# Reading a nanobody interface on an archaeal nucleotidyltransferase

How can a binder cover a hydrophobic patch that is ringed with charge? Our target, a polymerase beta nucleotidyltransferase domain-containing protein from a Nitrososphaeria archaeon, offers a mostly helical site where leucines, alanines and a valine lie among glutamates and lysines. A binder must shield the nonpolar surface from water without stranding those charges.

Target sequence: MIEESRRKTKILSVHEKREIIKLLKEAFNNIDEVSLAIIHGGFIECRVFRDIDIALYLSCVPLREDVLEEVREALEKKLDIAIDIQILNYAPPRFIVKALKNGLIIVEKVPGFRGILFIHALEELNRLKRPRNIKLI

Starting nanobody (VHH): QVQLVESGGGLVQSGDSLRLSCTASGRDFRIFSMGWYRQAPGKRRELVADIFSNGFKNYADSVKGRFTISRDNTKDTVYLQMNSLKPEDTAVYYCNALVLRGFKNYWGKGTQVTVSS

Predicted structure:
């Protein structure tokens, strides 16, 4: 909504980011429906960022997002940092690959699930049937 | 269910100090954060200070350097040390706890802090 267009730029120390990551891990690990959670985007990749992007894979896919909106709002208020949540169950394969490749996994309740999800998304991206051997550069 | 019991409010002079305390009690709960919000007459309830389960702290800009939040890990008790009080700090102060299970916010009944000039 309108508030997102006015998000403040943030700079945090490595220690501060580490503590916030621990809090996010604790929070999402305690949501039964969350089977995989990934922090991605500027918070992980850059010193300067505007928000924390969190991609979730849900064990049960509800049509409603009111529970997750309550979690998002609580975290935003307590941390004073904008939180954006993306649902991997509905996400395009390109997004899934990028999040898993570049992001930090903070919750994985089913061991090995990240690999299964990654391979499936890669197969979707490669549906153009362009098998590729790695060429020496 | 979680119950929050506050104490320490009162009437003081500008420049004085007060210490608020709040104890969480209940059955089978884990706290993500505890802290204090305040509401002055005619204003919205605003965050004053929070302390998280890992000790990370957050303060409103208006109280930084004057207020200190701390937690007794053995008692589920949070304290707000309010120094250099100003008339604009006059408000009802509410203890808040965010409990991990279900992400439920719990609120105290509030304690009045009045700072006279």
């Amino acid at each position: 909504m309108i508030e997102e267009s006015r998000r403040k730029t943030k700079i945090l120390s490595v220690h501060e980011k580490r503590e916030i990551i621990k809090l996010l891990k604790e929070a999402f690990n305690n949501i039964d429906e969350v089977s995989l959670a990934i922090i991605h985007g500027g918070f992980i990749e850059c010193r300067v960022f505007r928000d924390i992007d969190i991609a979730l894979y849900l064990s049960c896919v509800p049509l409603r997002e009111d529970v997750l909106e309550e979690v998002r709002e609580a975290l935003e208020k307590k941390l004073d940092i904008a939180i954006d949540i993306q649902i991997l169950n509905y996400a395009p394969p390109r997004f899934i690959v990028k999040a898993l490749k570049n992001g930090l996994i903070i919750v994985e309740k089913v061991p090995g699930f990240r690999g299964i999800l990654f391979i499936h998304a890669l197969e979707e991206l490669n549906r153009l049937k362009r098998p590729r051997n790695i060429k020496l550069i | 269910q979680v119950q929050l019991v506050e104490s320490g409010g009162g009437l003081v002079q500008s420049g004085d100090s007060l210490r608020l305390s709040c104890t969480a009690s209940g059955r089978d709960f884990r706290i993500f954060s505890m802290g204090w919000y305040r509401q002055a007459p005619g204003k919205r309830r605003e965050l004053v200070a929070d302390i998280f389960s890992n000790g990370f702290k957050n303060y409103a800009d208006s109280v930084k350097g004057r207020f200190t939040i701390s937690r007794d890990n053995t008692k589920d008790t949070v304290y707000l040390q309010m120094n250099s009080l100003k008339p604009e700090d006059t408000a009802v102060y509410y203890c808040n706890a965010l409990v991990l299970r279900g992400f439920k916010n719990y609120w105290g009944k509030g304690t009045q802090v009045t700072v006279s000039s």

Residues are numbered sequentially along each chain, without an antibody numbering scheme. All structures and binding effects here are computed rather than measured, and may be mistaken. Each variant is compared with the parent, the best design up to that point, and every change is in the binder.

## The hydrophobic patch and its rim

With p.Phe32Leu + p.Arg101Ile, computed binding goes down sharply. The parent's Phe32, in CDR1, rests against target Leu23, Ala27 and Leu75, while Arg101 in CDR3 has no lasting partner. The variant cannot be placed reliably on the target. Leucine may cover the patch less fully, but either change could be responsible.

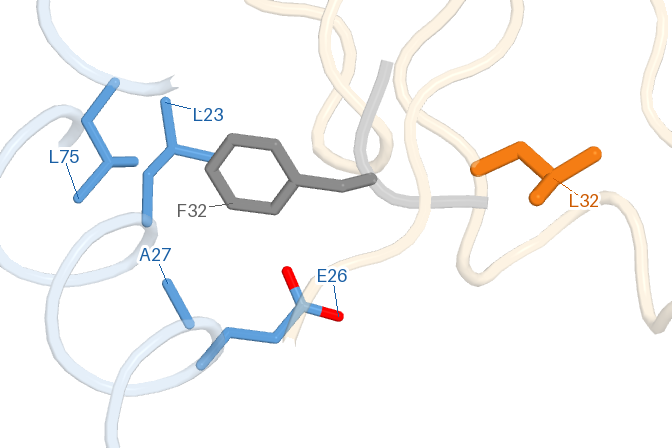
Binder p.Phe32Leu, overlaid on the parent's pose near target Leu23, Glu26, Ala27 and Leu75, with the old side chain gray, the new one orange and target residues blue. Here and below, any dashes link polar atoms that lie close in one sampled model; the text follows the consensus of the predictions, so the two can differ.

The change p.Ser53Ala is predicted to diminish binding. Ser53 in CDR2 hydrogen-bonds to target Glu26, and with alanine the complex becomes uncertain. The lost hydroxyl is the likely cause, since a methyl group offers a carboxylate nothing in return for displaced water.

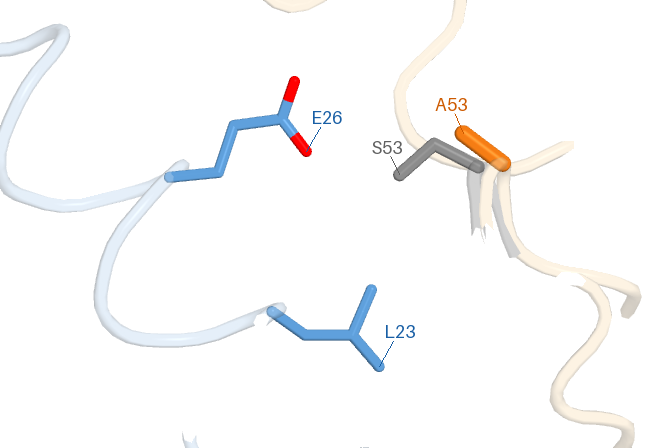
Binder p.Ser53Ala beside target Leu23 and Glu26.

Predicted affinity increases with p.Phe56Leu. In CDR2, Phe56 lies against target Glu16, Ile20 and Leu23, whereas leucine only grazes Leu23. Losing contact does not explain a gain, although a smaller side chain might let the loop settle more comfortably. This variant becomes the parent.

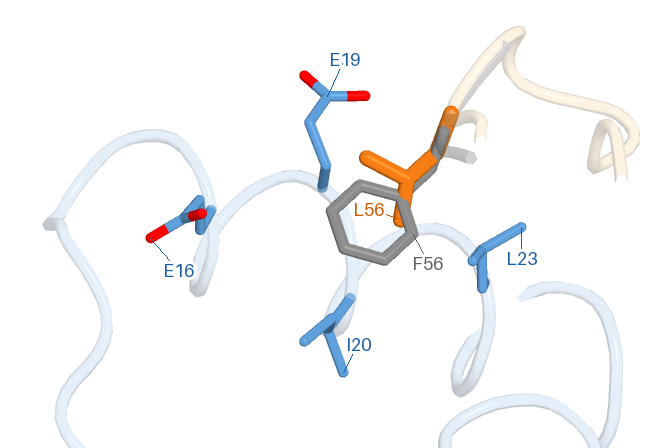
Binder p.Phe56Leu with target Glu16, Glu19, Ile20 and Leu23.

## CDR3 and the approaches to target Lys78

The p.Arg101Ser variant is predicted to bind much worse. Arg101 has no persistent target contact, yet serine leaves the binding mode unresolved. The contacts give no reason, though arginine may influence loop shape or overall charge. This also warns us against blaming Leu32 alone for the earlier loss.

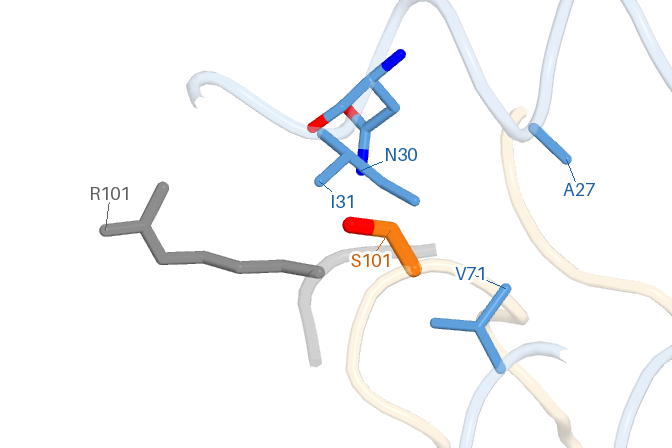
Binder p.Arg101Ser, overlaid on the parent's pose near target Ala27, Asn30, Ile31 and Val71.

For p.Asn58Val + p.Asn105Ser, computed binding is essentially unchanged. Both asparagines, in CDR2 and CDR3 respectively, only brush target Lys78 in this parent. Val58 does the same, Ser105 loses touch, and binder Tyr37 gains a contact with target Lys77. These marginal contacts seem to be exchangeable, and the parent is retained.

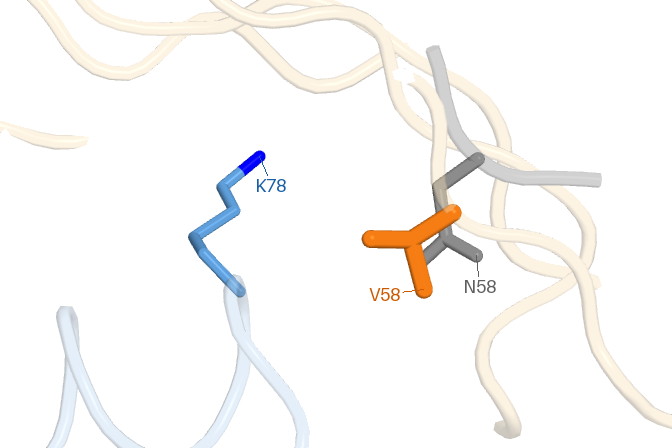
Binder p.Asn58Val beside target Lys78.

With p.Asn105Asp, predicted affinity decreases steeply. The light contact between Asn105 and target Lys78 gives way to an ill-defined complex. An acid near a lysine looks attractive, so the contacts do not explain this. Because neutral serine is tolerated in the preceding pair, the added charge is suspect, perhaps because Lys78 already pairs with binder Asp50.

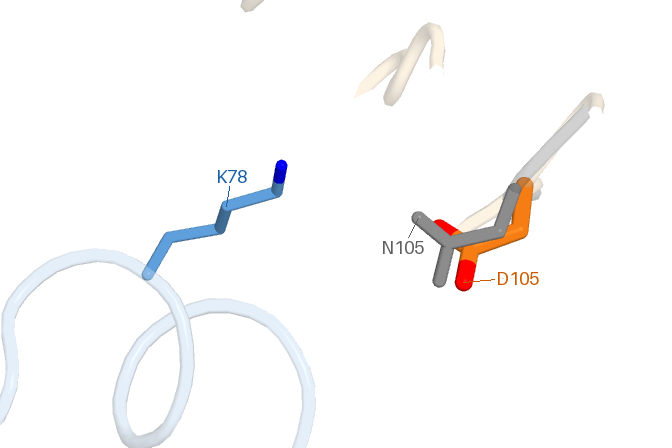
Binder p.Asn105Asp, overlaid on the parent's pose near target Lys78.

Likewise, p.Phe103Met + p.Asn105Asp is predicted to diminish binding greatly. Phe103 in CDR3 covers target Ala27, Val71, Ala74 and Leu75, and no dependable arrangement emerges for the variant. Flexible methionine may be a poor substitute for a flat ring, but Asp105 alone already produces a large loss.

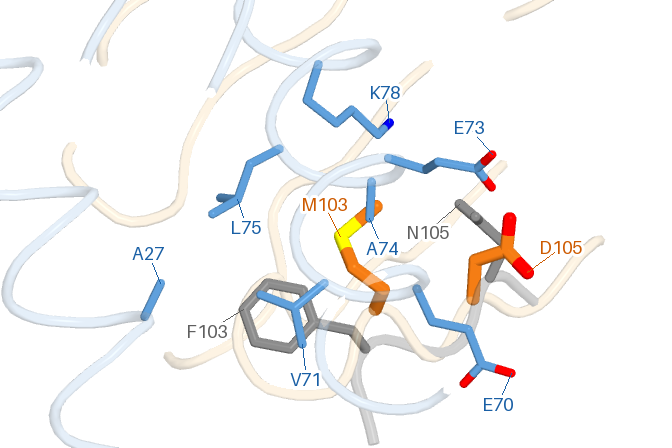
Binder p.Phe103Met + p.Asn105Asp, overlaid on the parent's pose near target Ala27, Val71, Ala74, Leu75 and Lys78.

## Polar contacts across the site

Computed binding goes far down with p.Asp50Gln + p.Asn54Arg, both in CDR2. Asp50 forms a salt bridge with target Lys78. Asn54 hydrogen-bonds to the side chain and backbone of target Glu19 and leans on Leu23. The variant's placement is unclear. Glutamine removes the countercharge and arginine may be too long for the asparagine's niche, but their effects cannot be separated.

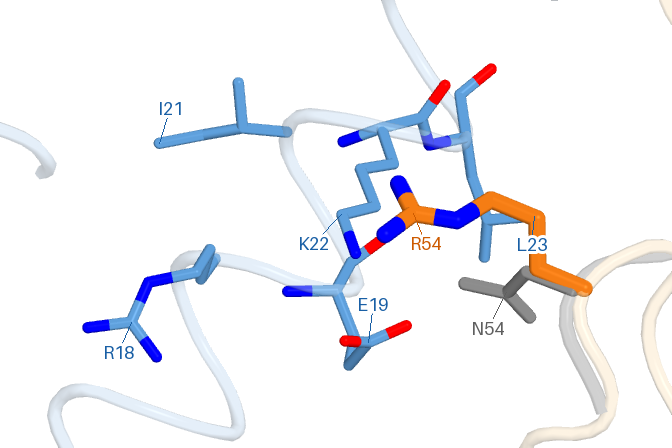
Binder p.Asn54Arg, overlaid on the parent's pose near target Arg18, Glu19, Lys22 and Leu23.

The change p.Ser33Thr is predicted to make the nanobody bind far worse. Ser33 in CDR1 nestles against target Lys78 and hydrogen-bonds to it, while the threonine variant yields no trustworthy complex. Threonine keeps the hydroxyl, so its extra methyl probably crowds the site or turns that hydroxyl away.

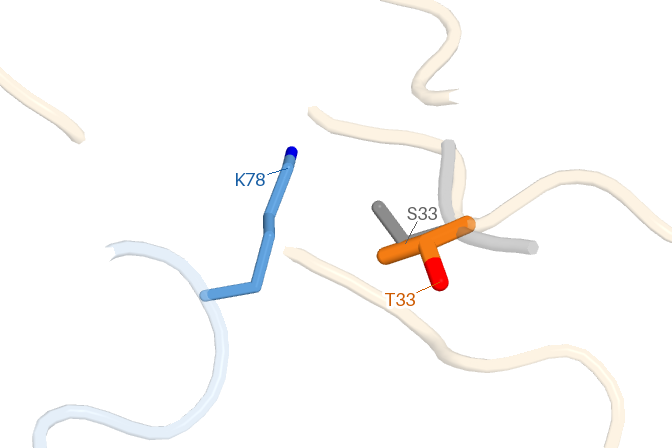
Binder p.Ser33Thr, overlaid on the parent's pose near target Lys78.

Predicted affinity decreases substantially for p.Asn54Gly + p.Leu100Ile. The parent's Asn54 holds target Glu19, and Leu100 in CDR3 lies along target Glu26 and Asn30. The variant's contacts cannot be assigned with confidence. Glycine removes the hydrogen-bonding amide, and isoleucine branches closer to the backbone, so either could disturb the fit.

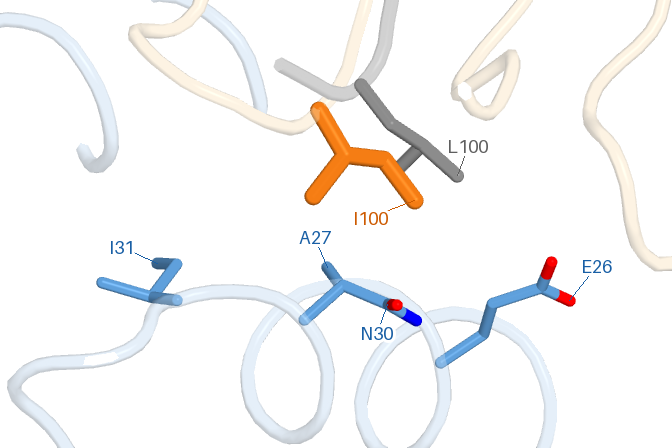
Binder p.Leu100Ile with target Glu26, Ala27, Asn30 and Ile31.

## The aromatic contacts

The pair p.Phe32Ile + p.Phe52Gln sends computed binding down strongly. Phe32 and CDR2's Phe52 share target Leu23, with Phe52 also reaching Lys78 and Leu79. Without these rings, no convincing binding mode remains. Reduced hydrophobic cover is a plausible cause, though neither change is isolated.

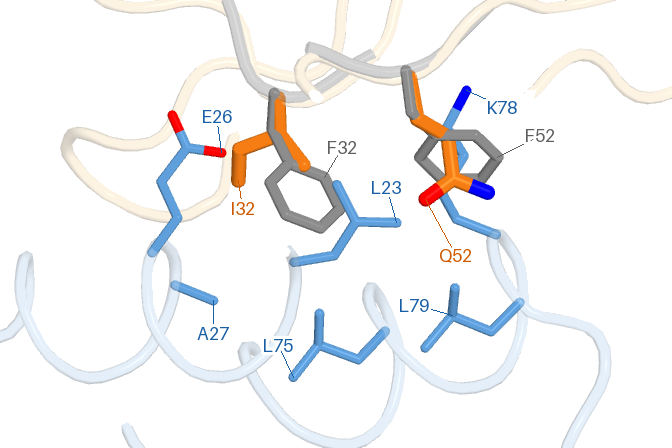
Binder p.Phe52Gln + p.Phe32Ile, overlaid on the parent's pose near target Leu23, Ala27, Leu75, Lys78 and Leu79.

On its own, p.Phe103Leu is predicted to diminish binding severely. The ring's contacts with target Ala27, Val71, Ala74 and Leu75 have no reliable counterpart in the variant. Hydrophobicity alone seems insufficient, and the small target alanines may leave room that a broad ring fills better.

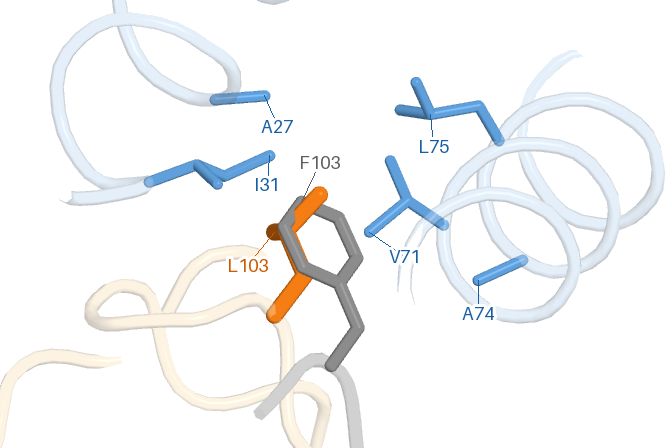
Binder p.Phe103Leu with target Ala27, Ile31, Val71, Ala74 and Leu75.

The p.Phe52His variant is predicted to bind far worse. Phe52 sits against target Leu23, Lys78 and Leu79, but histidine leaves the docking in doubt. Its smaller, polar ring probably suits the leucines and the lysine's hydrocarbon stem poorly, in keeping with the earlier glutamine variant.

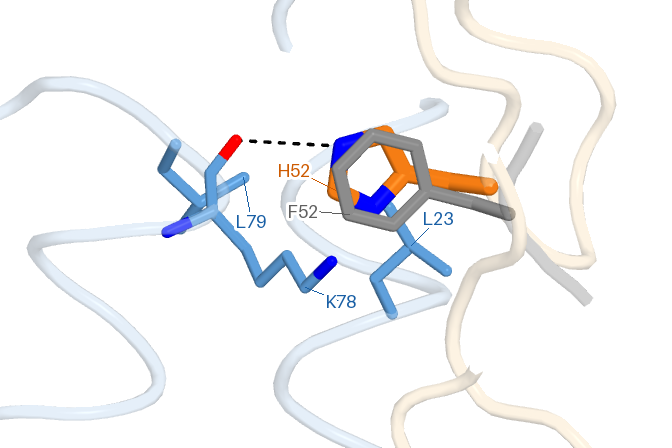
Binder p.Phe52His with target Leu23, Lys78 and Leu79.

## Around the target's charged residues

With p.Arg30Lys + p.Asn58Lys, predicted affinity increases greatly. In CDR1, Arg30 forms a salt bridge with target Glu26, which Lys30 only skims. Asn58 brushes target Lys78, whereas Lys58 lightly reaches Lys78, Leu79 and Asp80. New positive charge near Asp80 may help, but such faint contacts hardly explain the gain, and neither change can take sole credit. Both pass into the new parent.

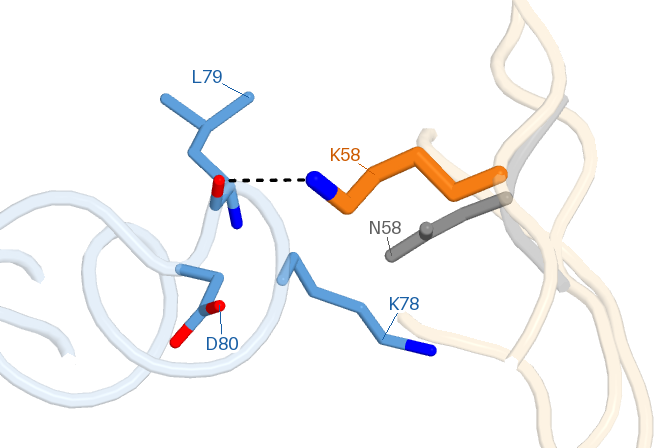
Binder p.Asn58Lys with target Lys78, Leu79 and Asp80.

Computed binding goes down heavily with p.Ser33Asp + p.Phe103Met. In this parent, Ser33 still hydrogen-bonds to target Lys78, and Phe103 covers target Ala27, Ile31, Val71 and Leu75. The variant has no well-supported position on the target. Aspartate may overfill the serine's space, as proposed for threonine, and methionine gives up the ring, so both are suspects.

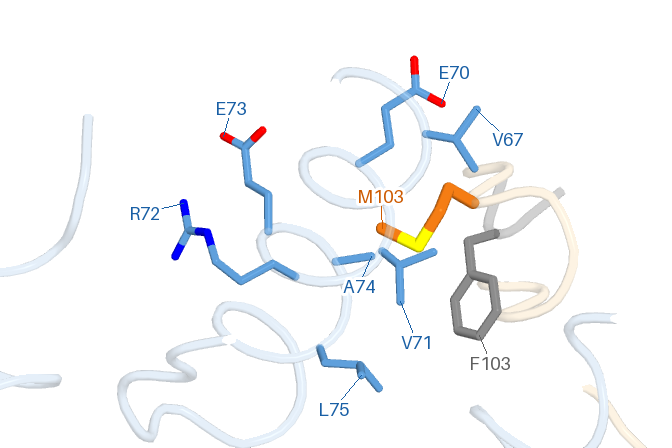
Binder p.Phe103Met, overlaid on the parent's pose near target Val71, Ala74 and Laeu75's helix neighbours Val67 and Glu70.

## The interface as a whole

The best design carries p.Arg30Lys + p.Phe56Leu + p.Asn58Lys. It is predicted to bind much better than the starting nanobody, with a confidently modelled interface.

Final sequence: QVQLVESGGGLVQSGDSLRLSCTASGRDFKIFSMGWYRQAPGKRRELVADIFSNGLKKYADSVKGRFTISRDNTKDTVYLQMNSLKPEDTAVYYCNALVLRGFKNYWGKGTQVTVSS

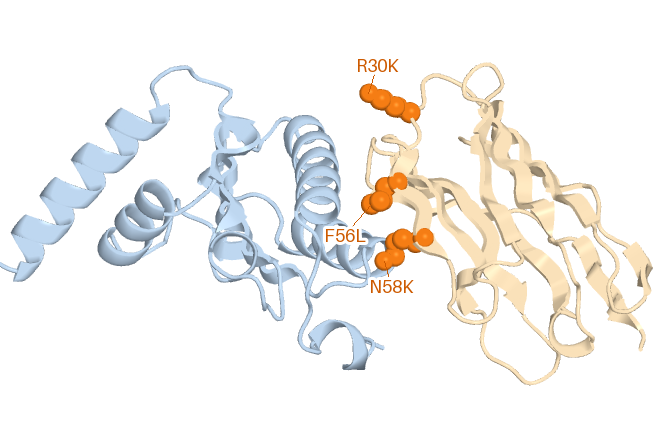
The whole final complex, with the target pale blue, the binder pale orange and side chains that differ from the start shown as orange spheres.

The predictions favor phenylalanines at binder positions 32, 52 and 103, covering the target patch of Leu23, Ala27, Ile31, Val71, Leu75 and Leu79. Smaller or more polar replacements are best avoided, although position 32 is only ever changed in combination.

Around that patch, they favor compact polar partners: binder Ser53 for target Glu26, Asn54 for Glu19, and Ser33, Asp50 and Asn96 for Lys78. Binder Leu98 and Leu100 add nonpolar contact. The evidence is clearest for the two serines, where position 53 appears to need its hydroxyl and position 33 to resist extra bulk.

At the periphery, the predictions favor leucine at binder position 56 and lysines at 30 and 58 taken together. They argue against placing aspartate at 105 or replacing Arg101, even though neither position makes a firm contact with the target.